Fitting a Nanobody to a Mixed Polar and Apolar Surface on an ABM Domain

A protein surface that offers grease and charge side by side sets a binder two tasks at once. Apolar patches reward side chains that cover them and exclude water, while charged groups lose their water on burial and need a partner in return. The site considered here, on an ABM domain-containing protein from Methanomicrobiales, posed this problem in a small area. Its helices presented arginines, a glutamate and tyrosines close to isoleucine, alanine and proline, and a neighboring strand added a run of small, mostly polar residues. The binder was a nanobody, a single antibody domain that reaches its target mainly through three loops, CDR1, CDR2 and CDR3. Nothing was measured in the laboratory: the structures and the effects on binding were all computed by a structure prediction model.

Target sequence: MPGIPDTPPRTRSPWPGRCSLEILVMPTIAPLAHIVTLTIRVRPAFIDRMRVIAHELLVSSRKEDGCIIYLTAESTETGGLFLITSVWRDQQAYETHRYSPYVRAFESQIAPEVLHGAASSKTWRNLG
Starting nanobody sequence: EVQLVESGGGLVQAGGSLRLSCVASGINISDNLMAWYRQPPGNERDWVATILDDNTKYADSVKGRFTVSRDNAKNTLYLQMNSLEPEDTATYYCWDFYNNIWGQGTLVTVSS

Predicted complex (target, then binder):
Amino acid sequence: MPGIPDTPPRTRSPWPGRCSLEILVMPTIAPLAHIVTLTIRVRPAFIDRMRVIAHELLVSSRKEDGCIIYLTAESTETGGLFLITSVWRDQQAYETHRYSPYVRAFESQIAPEVLHGAASSKTWRNLG
Amino acid sequence: EVQLVESGGGLVQAGGSLRLSCVASGINISDNLMAWYRQPPGNERDWVATILDDNTKYADSVKGRFTVSRDNAKNTLYLQMNSLEPEDTATYYCWDFYNNIWGQGTLVTVSS
């Protein structure tokens, strides 16, 4: 009964090249990791659209080879306030992301919608 | 140190024109999303115009009258304001979106 040839090999996983030892060790973020936060407060009428485009931005960003962590969040306390926290392999990986067409499209959509200029991008030193 | 310094404001008659300048130091404006905001007396800052690469956007209240542009060699952002109306009276600020850096502002007063 040849059921086995139709199934993918058990050694194929969604993580190429993994050994089980990598799973058992919490990875240390590299000393050169580039850490960025972006906070943006948008006008109330734009909140629902912002949820959609922030999610699309997250999906696209996580596909980039240099992206270690990408999180988007919405404040539970301040209406229309969003946080994007990201960690990149190095500064060059972040610059590749920042100048990509999909990030530029995101920027162009939100800039007119930022409430009273309430947006901030900050970089952070990795403390390990 | 990142600085943005606006200039070119003043008193102008309705129907007149002014060009505002924003000289940047410590950043390269060609790489960043730059914007103009204005704060009318007694009101909050409101968006006026945005430039990123060659793409520009304008608030409905200024479309067709205002033009944002930049001179990358001088690291300077401009706002050309034509057909000025008294409702355009405000302090105008240039803004670097990602660094959250504002200039000191330049006052434009449009008299009837």

Residues are numbered sequentially along each chain. In the starting model, the binder's CDR1 placed D31 against the target's Y99, N32 in a hydrogen bond with R98, and L33 on E107 and A111. In CDR2, L52 lay on the target's R104, D53 formed a salt bridge with that same arginine, and the side chain of K57 hydrogen-bonded to the backbone of S108. In CDR3, W95 covered V114 and A119, F97 met I110, Y98 met R98 and E107, and N100 rested on A119 and S120. Framework residues completed the contact: Y37, E44, R45, W47 and W102 of the binder reached the target's P112, V114, H116 and G117.

The first variant carried the mutation L33W, which exchanged the CDR1 leucine on the target's E107 and A111 for a much larger aromatic residue. With L33W, the binder was expected to bind less tightly. The model did not settle on a reliable position for W33, so the contacts do not explain the result. One possibility is that the bulky ring was hard to accommodate in this parent, which stayed as it was.

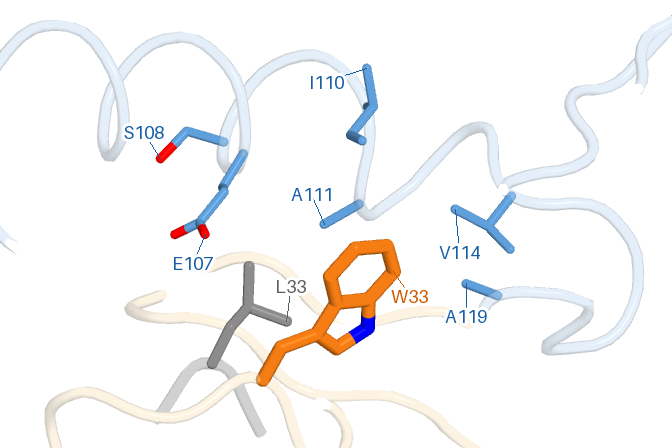
Close-up of L33W, with the old side chain in gray, the new one in orange and the target's E107, S108, I110, A111, V114 and A119 in blue. The close-ups each come from a single predicted structure, whose polar contacts are dashed; only those that persist from model to model count as bonds in the text.

The next variant combined L33I with D53L. In the parent, L33 touched the target's E107 and A111, and D53 held the salt bridge to R104. Against this target, the pair was predicted to be unfavorable. Neither new side chain was placed with confidence. Leucine carries no charge and cannot pair with R104, a likely contributor, but the two mutations were not separated. The parent was kept.

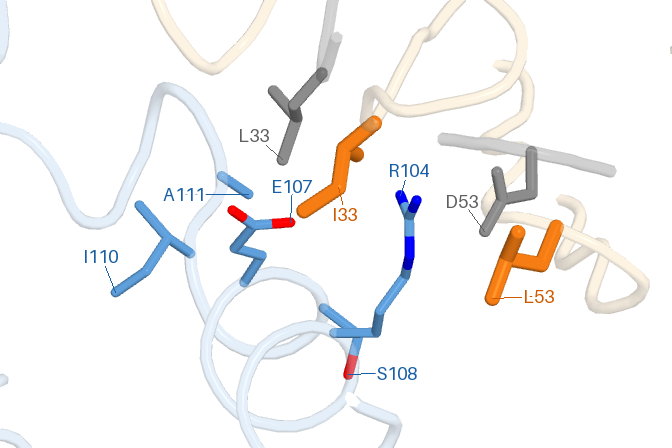
Close-up of L33I and D53L with the target's R104, E107, S108, I110 and A111.

N32W was then made alone, replacing the asparagine that hydrogen-bonded to the target's R98. Benchmarked against the parent, the N32W variant ranked lower for predicted binding. The position of W32 was too uncertain to interpret. A large, mostly apolar ring is probably a poor substitute for a small polar amide facing an arginine. The parent remained the starting design.

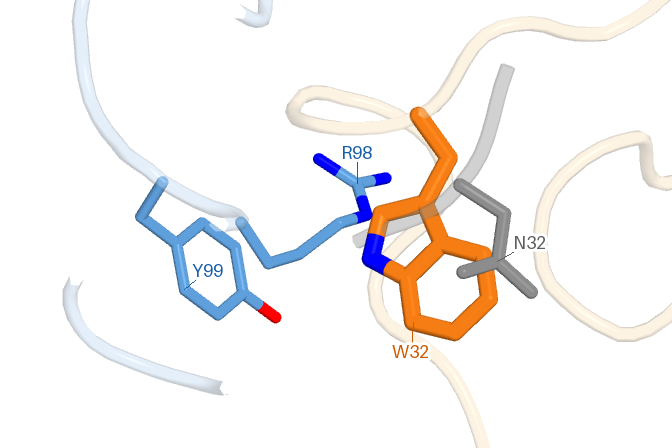
Close-up of N32W with the target's R98 and Y99.

Another variant paired N55D in CDR2 with N100S in CDR3. N55 had made no lasting contact with the target, whereas N100 sat against A119 and S120. With both mutations applied to the binder, predicted binding went up. D55 now hydrogen-bonded to the target's S108, while S100 rested on S120 and its side chain hydrogen-bonded to the backbone of S121. The hydrogen bond from the binder's Y37 to the backbone of V114 disappeared. The new polar contacts may account for the gain, though the share of each mutation is unknown. N55D and N100S were both carried forward in a new parent.

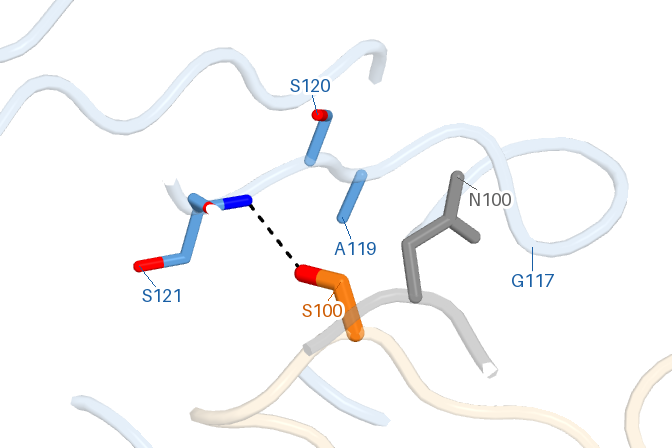
Close-up of N100S with the target's G117, A119, S120 and S121.

F97L came next. In the new parent, F97 in CDR3 lay on the target's E107 and I110. The F97L variant's predicted binding roughly paralleled the parent's. L97 made only glancing contact with L38, E107, A119 and S121 of the target, so the contacts alone do not explain why so little changed. Leucine is still apolar, which may have helped. The parent kept F97.

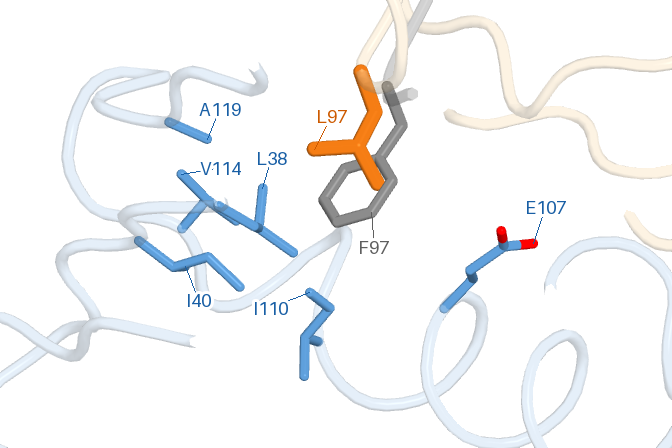
Close-up of F97L with the target's L38, I40, E107, I110, V114 and A119.

In the L52G variant, the CDR2 leucine resting on the target's R104 was cut back to glycine. Against the target, L52G made for a binder predicted to be about the same. G52 had no lasting contact of its own, but the binder's L33 now touched S108 and D53 lay against R104. Those neighboring contacts may have made up for the missing side chain. The parent kept L52.

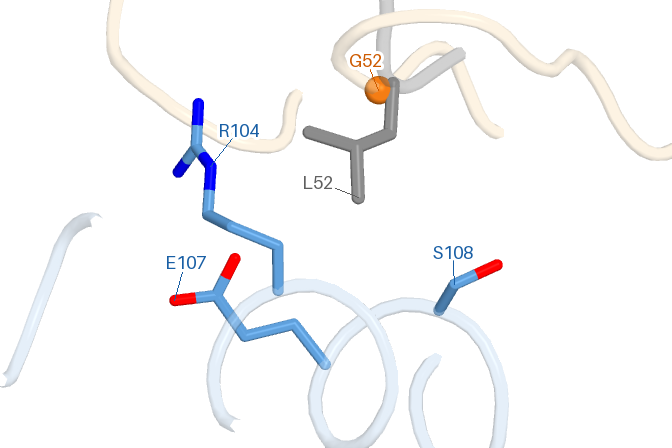
Close-up of L52G with the target's R104, E107 and S108.

The same position changed again in a variant with L52V and F97Y. The parent's L52 touched the target's R104, and F97 touched E107 and I110. With this pair, the binder was expected to bind far less tightly. Neither V52 nor Y97 was modelled with confidence. Tyrosine adds a polar hydroxyl to a ring that had faced a partly apolar area, a possible cost, but the drop belongs to the pair. The parent was unchanged.

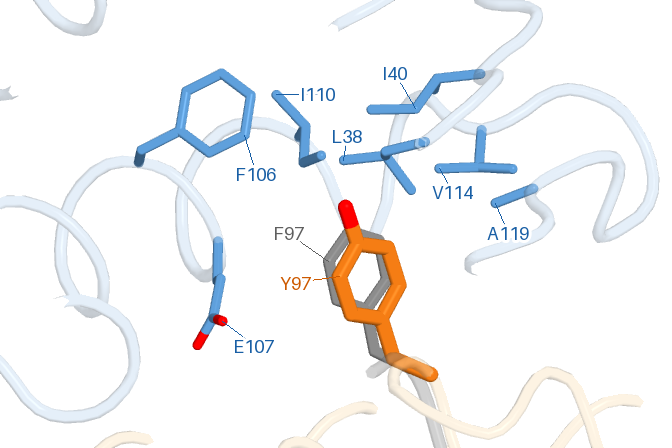
Close-up of F97Y with the target's L38, I40, F106, E107, I110, V114 and A119.

N32W was tried once more, this time in the parent containing D55 and S100. N32 was again hydrogen-bonded to the target's R98. The mutation was once more predicted to be unfavorable. W32 again lacked a dependable position. The repeat suggests that the problem did not depend on the earlier residues at 55 and 100, and the loss of a small polar group beside R98 remains the simplest inference. N32 stayed.

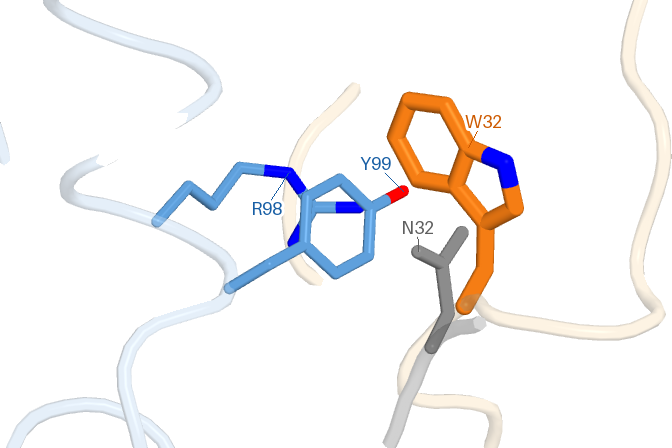
Close-up of N32W in the later parent, with the target's R98 and Y99.

A further variant joined D53L to F97Y, altering both the salt bridge to the target's R104 and the phenylalanine on E107 and I110. Benchmarked against the parent, it ranked far lower for predicted binding. The model gave no trustworthy placement for either new residue. Removing the negative charge opposite R104 probably hurt, but F97Y was present too, so the damage cannot be divided between them. Neither mutation was kept.

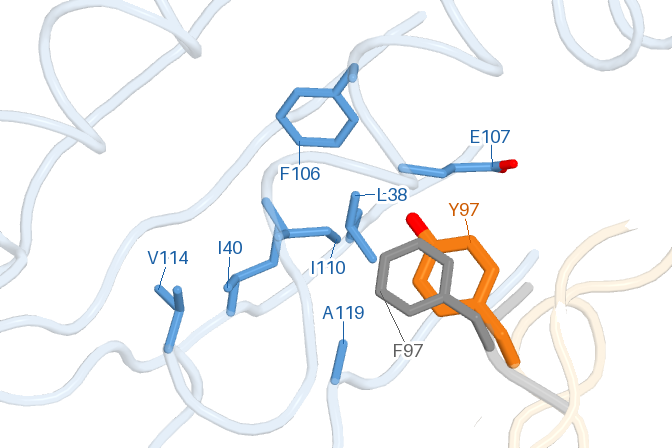
Close-up of F97Y, from the variant with D53L, with the target's L38, I40, F106, E107, I110, V114 and A119.

N32F and S100K were introduced together. N32 held its hydrogen bond to the target's R98, while S100 touched S120 and hydrogen-bonded to the backbone of S121. With the two applied to the binder, predicted binding went down by a wide margin. Neither F32 nor K100 had a clear position. Phenylalanine cannot form a side-chain hydrogen bond to R98, and lysine is far longer than serine; either change could have contributed. The parent remained in place.

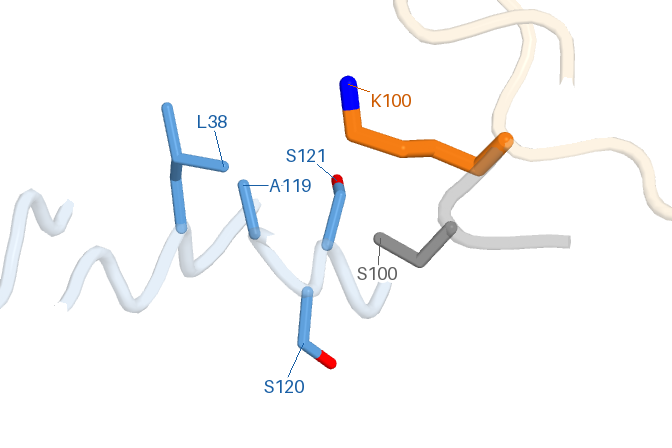
Close-up of S100K with the target's L38, A119, S120 and S121.

The following variant carried D31R and L33W. D31 lay against the target's Y99, and its backbone hydrogen-bonded to R104; L33 covered E107 and A111. The variant's predicted binding outperformed the parent's by a wide margin. R31 kept both contacts, although it brought a positive charge near the target's R104. W33 now covered E107, I110, A111 and V114, L52 gained contact with S108, and F97 moved from I110 to S120 and S121. The larger apolar surface of tryptophan is a plausible source of the gain. L33W alone had done poorly in the starting design, so its surroundings mattered, but whether D31R, the earlier changes at 55 and 100, or all of them made the difference was not isolated. Both mutations joined N55D and N100S in the new parent.

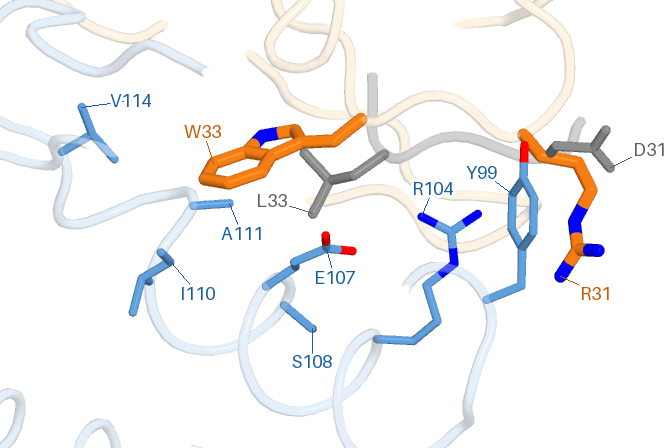
Close-up of L33W and D31R with the target's Y99, R104, E107, S108, I110, A111 and V114.

Y98S then altered CDR3 alone. Y98 had lain on the target's R98 and E107 and hydrogen-bonded to E107. Against the target, Y98S made for a binder predicted to be far worse. S98 only grazed R98, and the binder's K57 lost its packing contact with S108. Serine is probably too small to replace the broad aromatic contact. Y98 was retained.

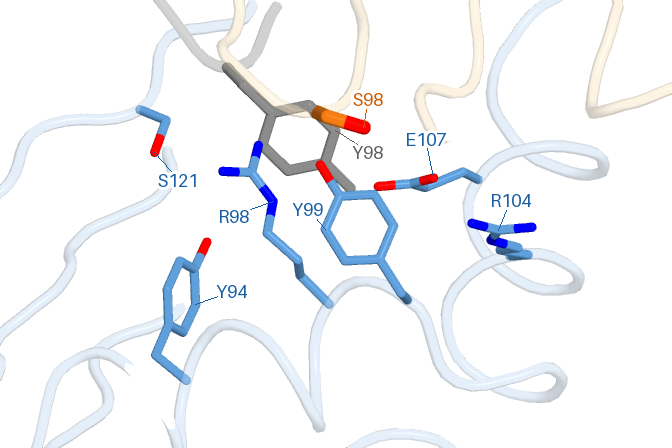
Close-up of Y98S with the target's Y94, R98, Y99, R104, E107 and S121.

Two CDR3 neighbors changed together in the F97Y and Y98Q variant. F97 now rested on the target's L38, A119, S120 and S121, and Y98 on R98 and E107, with a hydrogen bond to E107. With both mutations, the binder was expected to bind far less tightly. Y97 kept A119 and S120 but lost L38 and S121; Q98 kept R98 but lost E107. The hydrogen bond from the binder's N32 to R98 also vanished. Less aromatic surface and more polarity probably weakened this region, with the shares unresolved. The parent was kept.

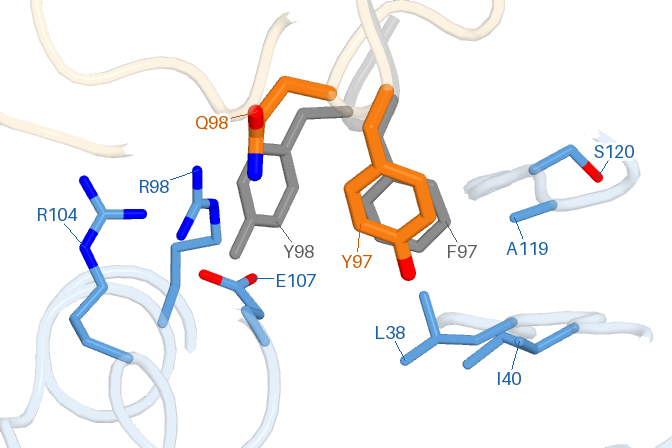
Close-up of F97Y and Y98Q with the target's L38, I40, R98, R104, E107, A119 and S120.

T50S and F97Q formed the next pair. T50 in CDR2 touched the target's A111, and F97 covered L38, A119, S120 and S121. The combination was predicted to be strongly unfavorable. Neither S50 nor Q97 was confidently placed. Glutamine's polar amide is likely a poor replacement for an apolar ring near L38, although T50S may have added to the loss. Both original residues stayed.

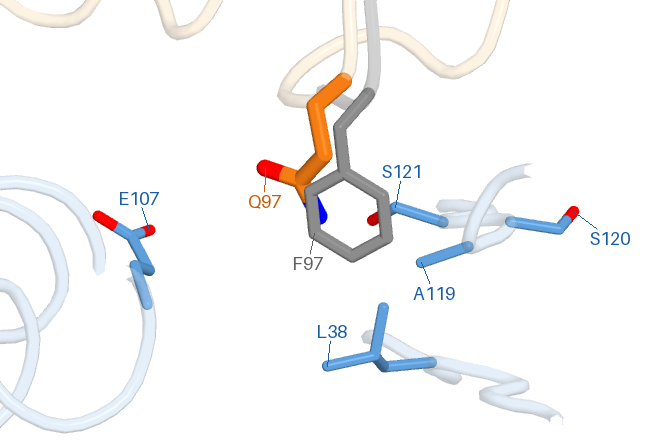
Close-up of F97Q with the target's L38, E107, A119, S120 and S121.

L52I made a subtle change, swapping one branched apolar side chain for another of the same size. L52 lay on the target's R104, E107 and S108. Benchmarked against the parent, the L52I variant ranked higher for predicted binding. I52 touched the same three residues, so the contacts do not explain the improvement. L52I was carried forward alongside D31R, L33W, N55D and N100S.

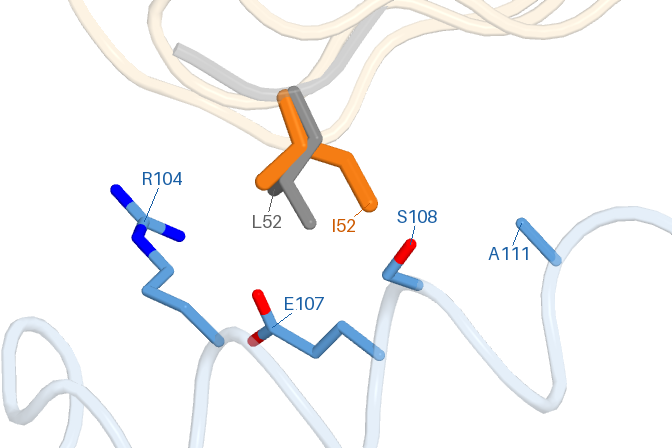
Close-up of L52I with the target's R104, E107, S108 and A111.

N32V and F97G were next applied to this parent. N32 hydrogen-bonded to the target's R98, and F97 lay across L38, A119, S120 and S121. With both in the binder, predicted binding went down sharply. V32 merely brushed R104, and G97 merely brushed R98. Valine cannot supply a side-chain hydrogen bond, and glycine has no side chain to cover the strand; both losses probably counted. The parent was unchanged.

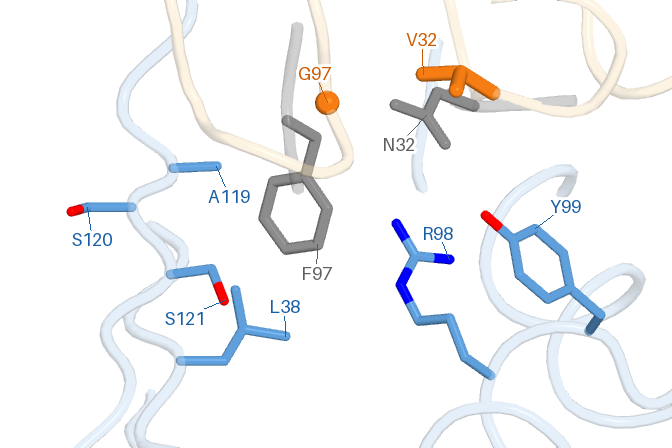
Close-up of F97G and N32V with the target's L38, R98, Y99, A119, S120 and S121.

F97S tested that phenylalanine by itself, with the same contacts to the target's L38, A119, S120 and S121 at stake. The F97S variant's predicted binding underperformed the parent's by a wide margin. S97 had only slight contact with S121. The binder's S100 gained contact with S121, but Y37 lost H116 and Y98 lost E107. A small polar side chain probably could not fill the space of the ring. F97 remained.

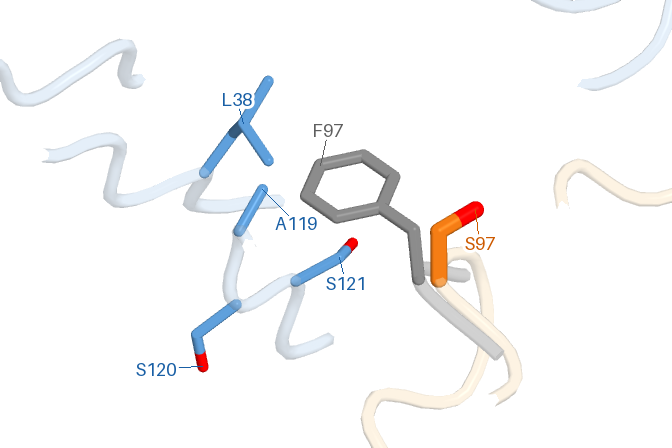
Close-up of F97S with the target's L38, A119, S120 and S121.

In CDR1, S30A was combined with W33F. S30 only grazed the target's Y99, while W33 covered E107, I110, A111 and V114. Against the target, the pair made for a binder predicted to be far worse. A30 touched Y99 as lightly as before, but F33 lost V114, and the binder's F97 moved from S120 and S121 to I110. Phenylalanine's smaller ring is the likelier cause, though the two mutations were not tested apart. S30 and W33 stayed.

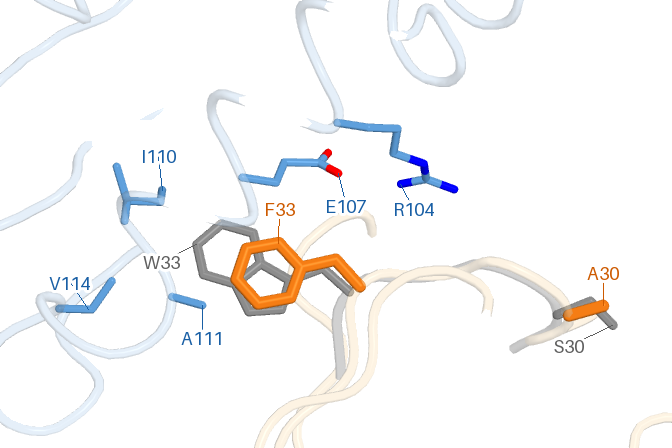
Close-up of W33F and S30A with the target's R104, E107, I110, A111 and V114.

Another variant contained K57P and Y98W. K57 hydrogen-bonded to both the backbone and the side chain of the target's S108 and lay against it; Y98 covered R98 and E107 and hydrogen-bonded to E107. With these mutations, the binder was expected to bind less tightly. P57 had no lasting contact. W98 kept R98 and the hydrogen bond to E107 but lost its packing there. The binder's I52 lost R104 and S108, and S100 lost S120. Proline cannot replace lysine's polar side-chain contacts, a probable part of the loss, but Y98W may also have contributed. The parent was kept.

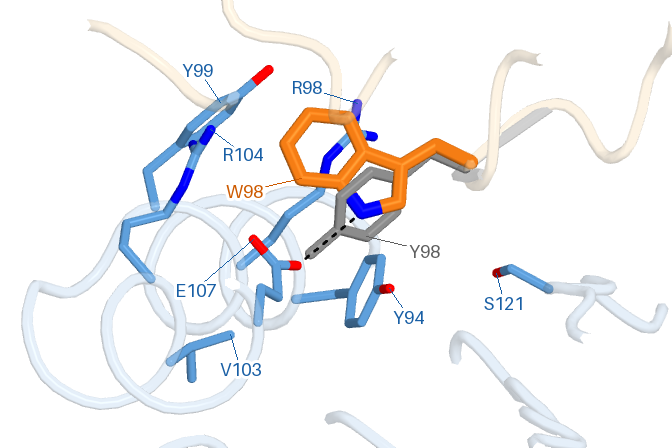
Close-up of Y98W with the target's Y94, R98, Y99, V103, R104, E107 and S121.

That parent was the best design overall, carrying D31R, L33W, L52I, N55D and N100S. It was predicted to bind far better than the starting nanobody, and its interface was modelled with confidence.

Final nanobody sequence: EVQLVESGGGLVQAGGSLRLSCVASGINISRNWMAWYRQPPGNERDWVATIIDDDTKYADSVKGRFTVSRDNAKNTLYLQMNSLEPEDTATYYCWDFYNSIWGQGTLVTVSS

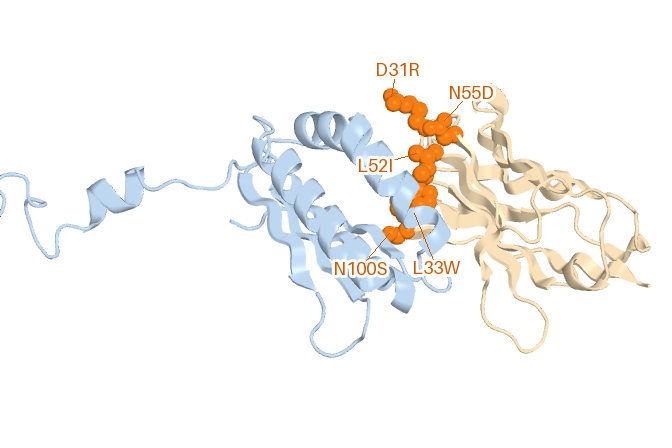
The whole final complex, with the target in pale blue, the binder in pale orange and the side chains that differ from the start as orange spheres.

Taken together, the predictions favored a binder that covered the target's apolar patches with large side chains while answering its charged and polar groups individually. In CDR3, position 97 called for an apolar side chain, best a phenylalanine reaching L38 and the strand at A119, S120 and S121. Serine alone was very costly there, and variants containing tyrosine, glutamine or glycine also fell far behind, though always with a second mutation. Leucine was tolerated, but only in an earlier parent. Position 98 favored tyrosine against R98 and E107: serine alone failed badly, while glutamine and tryptophan did poorly in pairs.

In CDR1, position 32 favored the small, polar asparagine beside R98. Tryptophan was unfavorable twice, and phenylalanine and valine each appeared in pairs that did much worse. Position 33 favored tryptophan over E107, I110, A111 and V114, but only in the right setting, since the same residue was unfavorable in the starting design. Arginine at 31 was part of that large gain, despite its like charge near R104, and its own effect remains unknown.

In CDR2, isoleucine was the best residue found at 52. An aspartate at 53 suited R104, and both pairs that replaced it with leucine lost ground. Lysine at 57 appeared useful for its contacts with S108, although its only replacement, proline, was tested alongside Y98W. Serine at 100 and aspartate at 55 arrived together in a better variant; S100 still met S120 and S121 in the final model, while D55 no longer showed a clear contact. The main things to avoid, on these predictions, were polar or very small residues at 97, loss of the aromatic ring at 98, bulky or apolar residues at 32, and loss of the negative charge facing R104.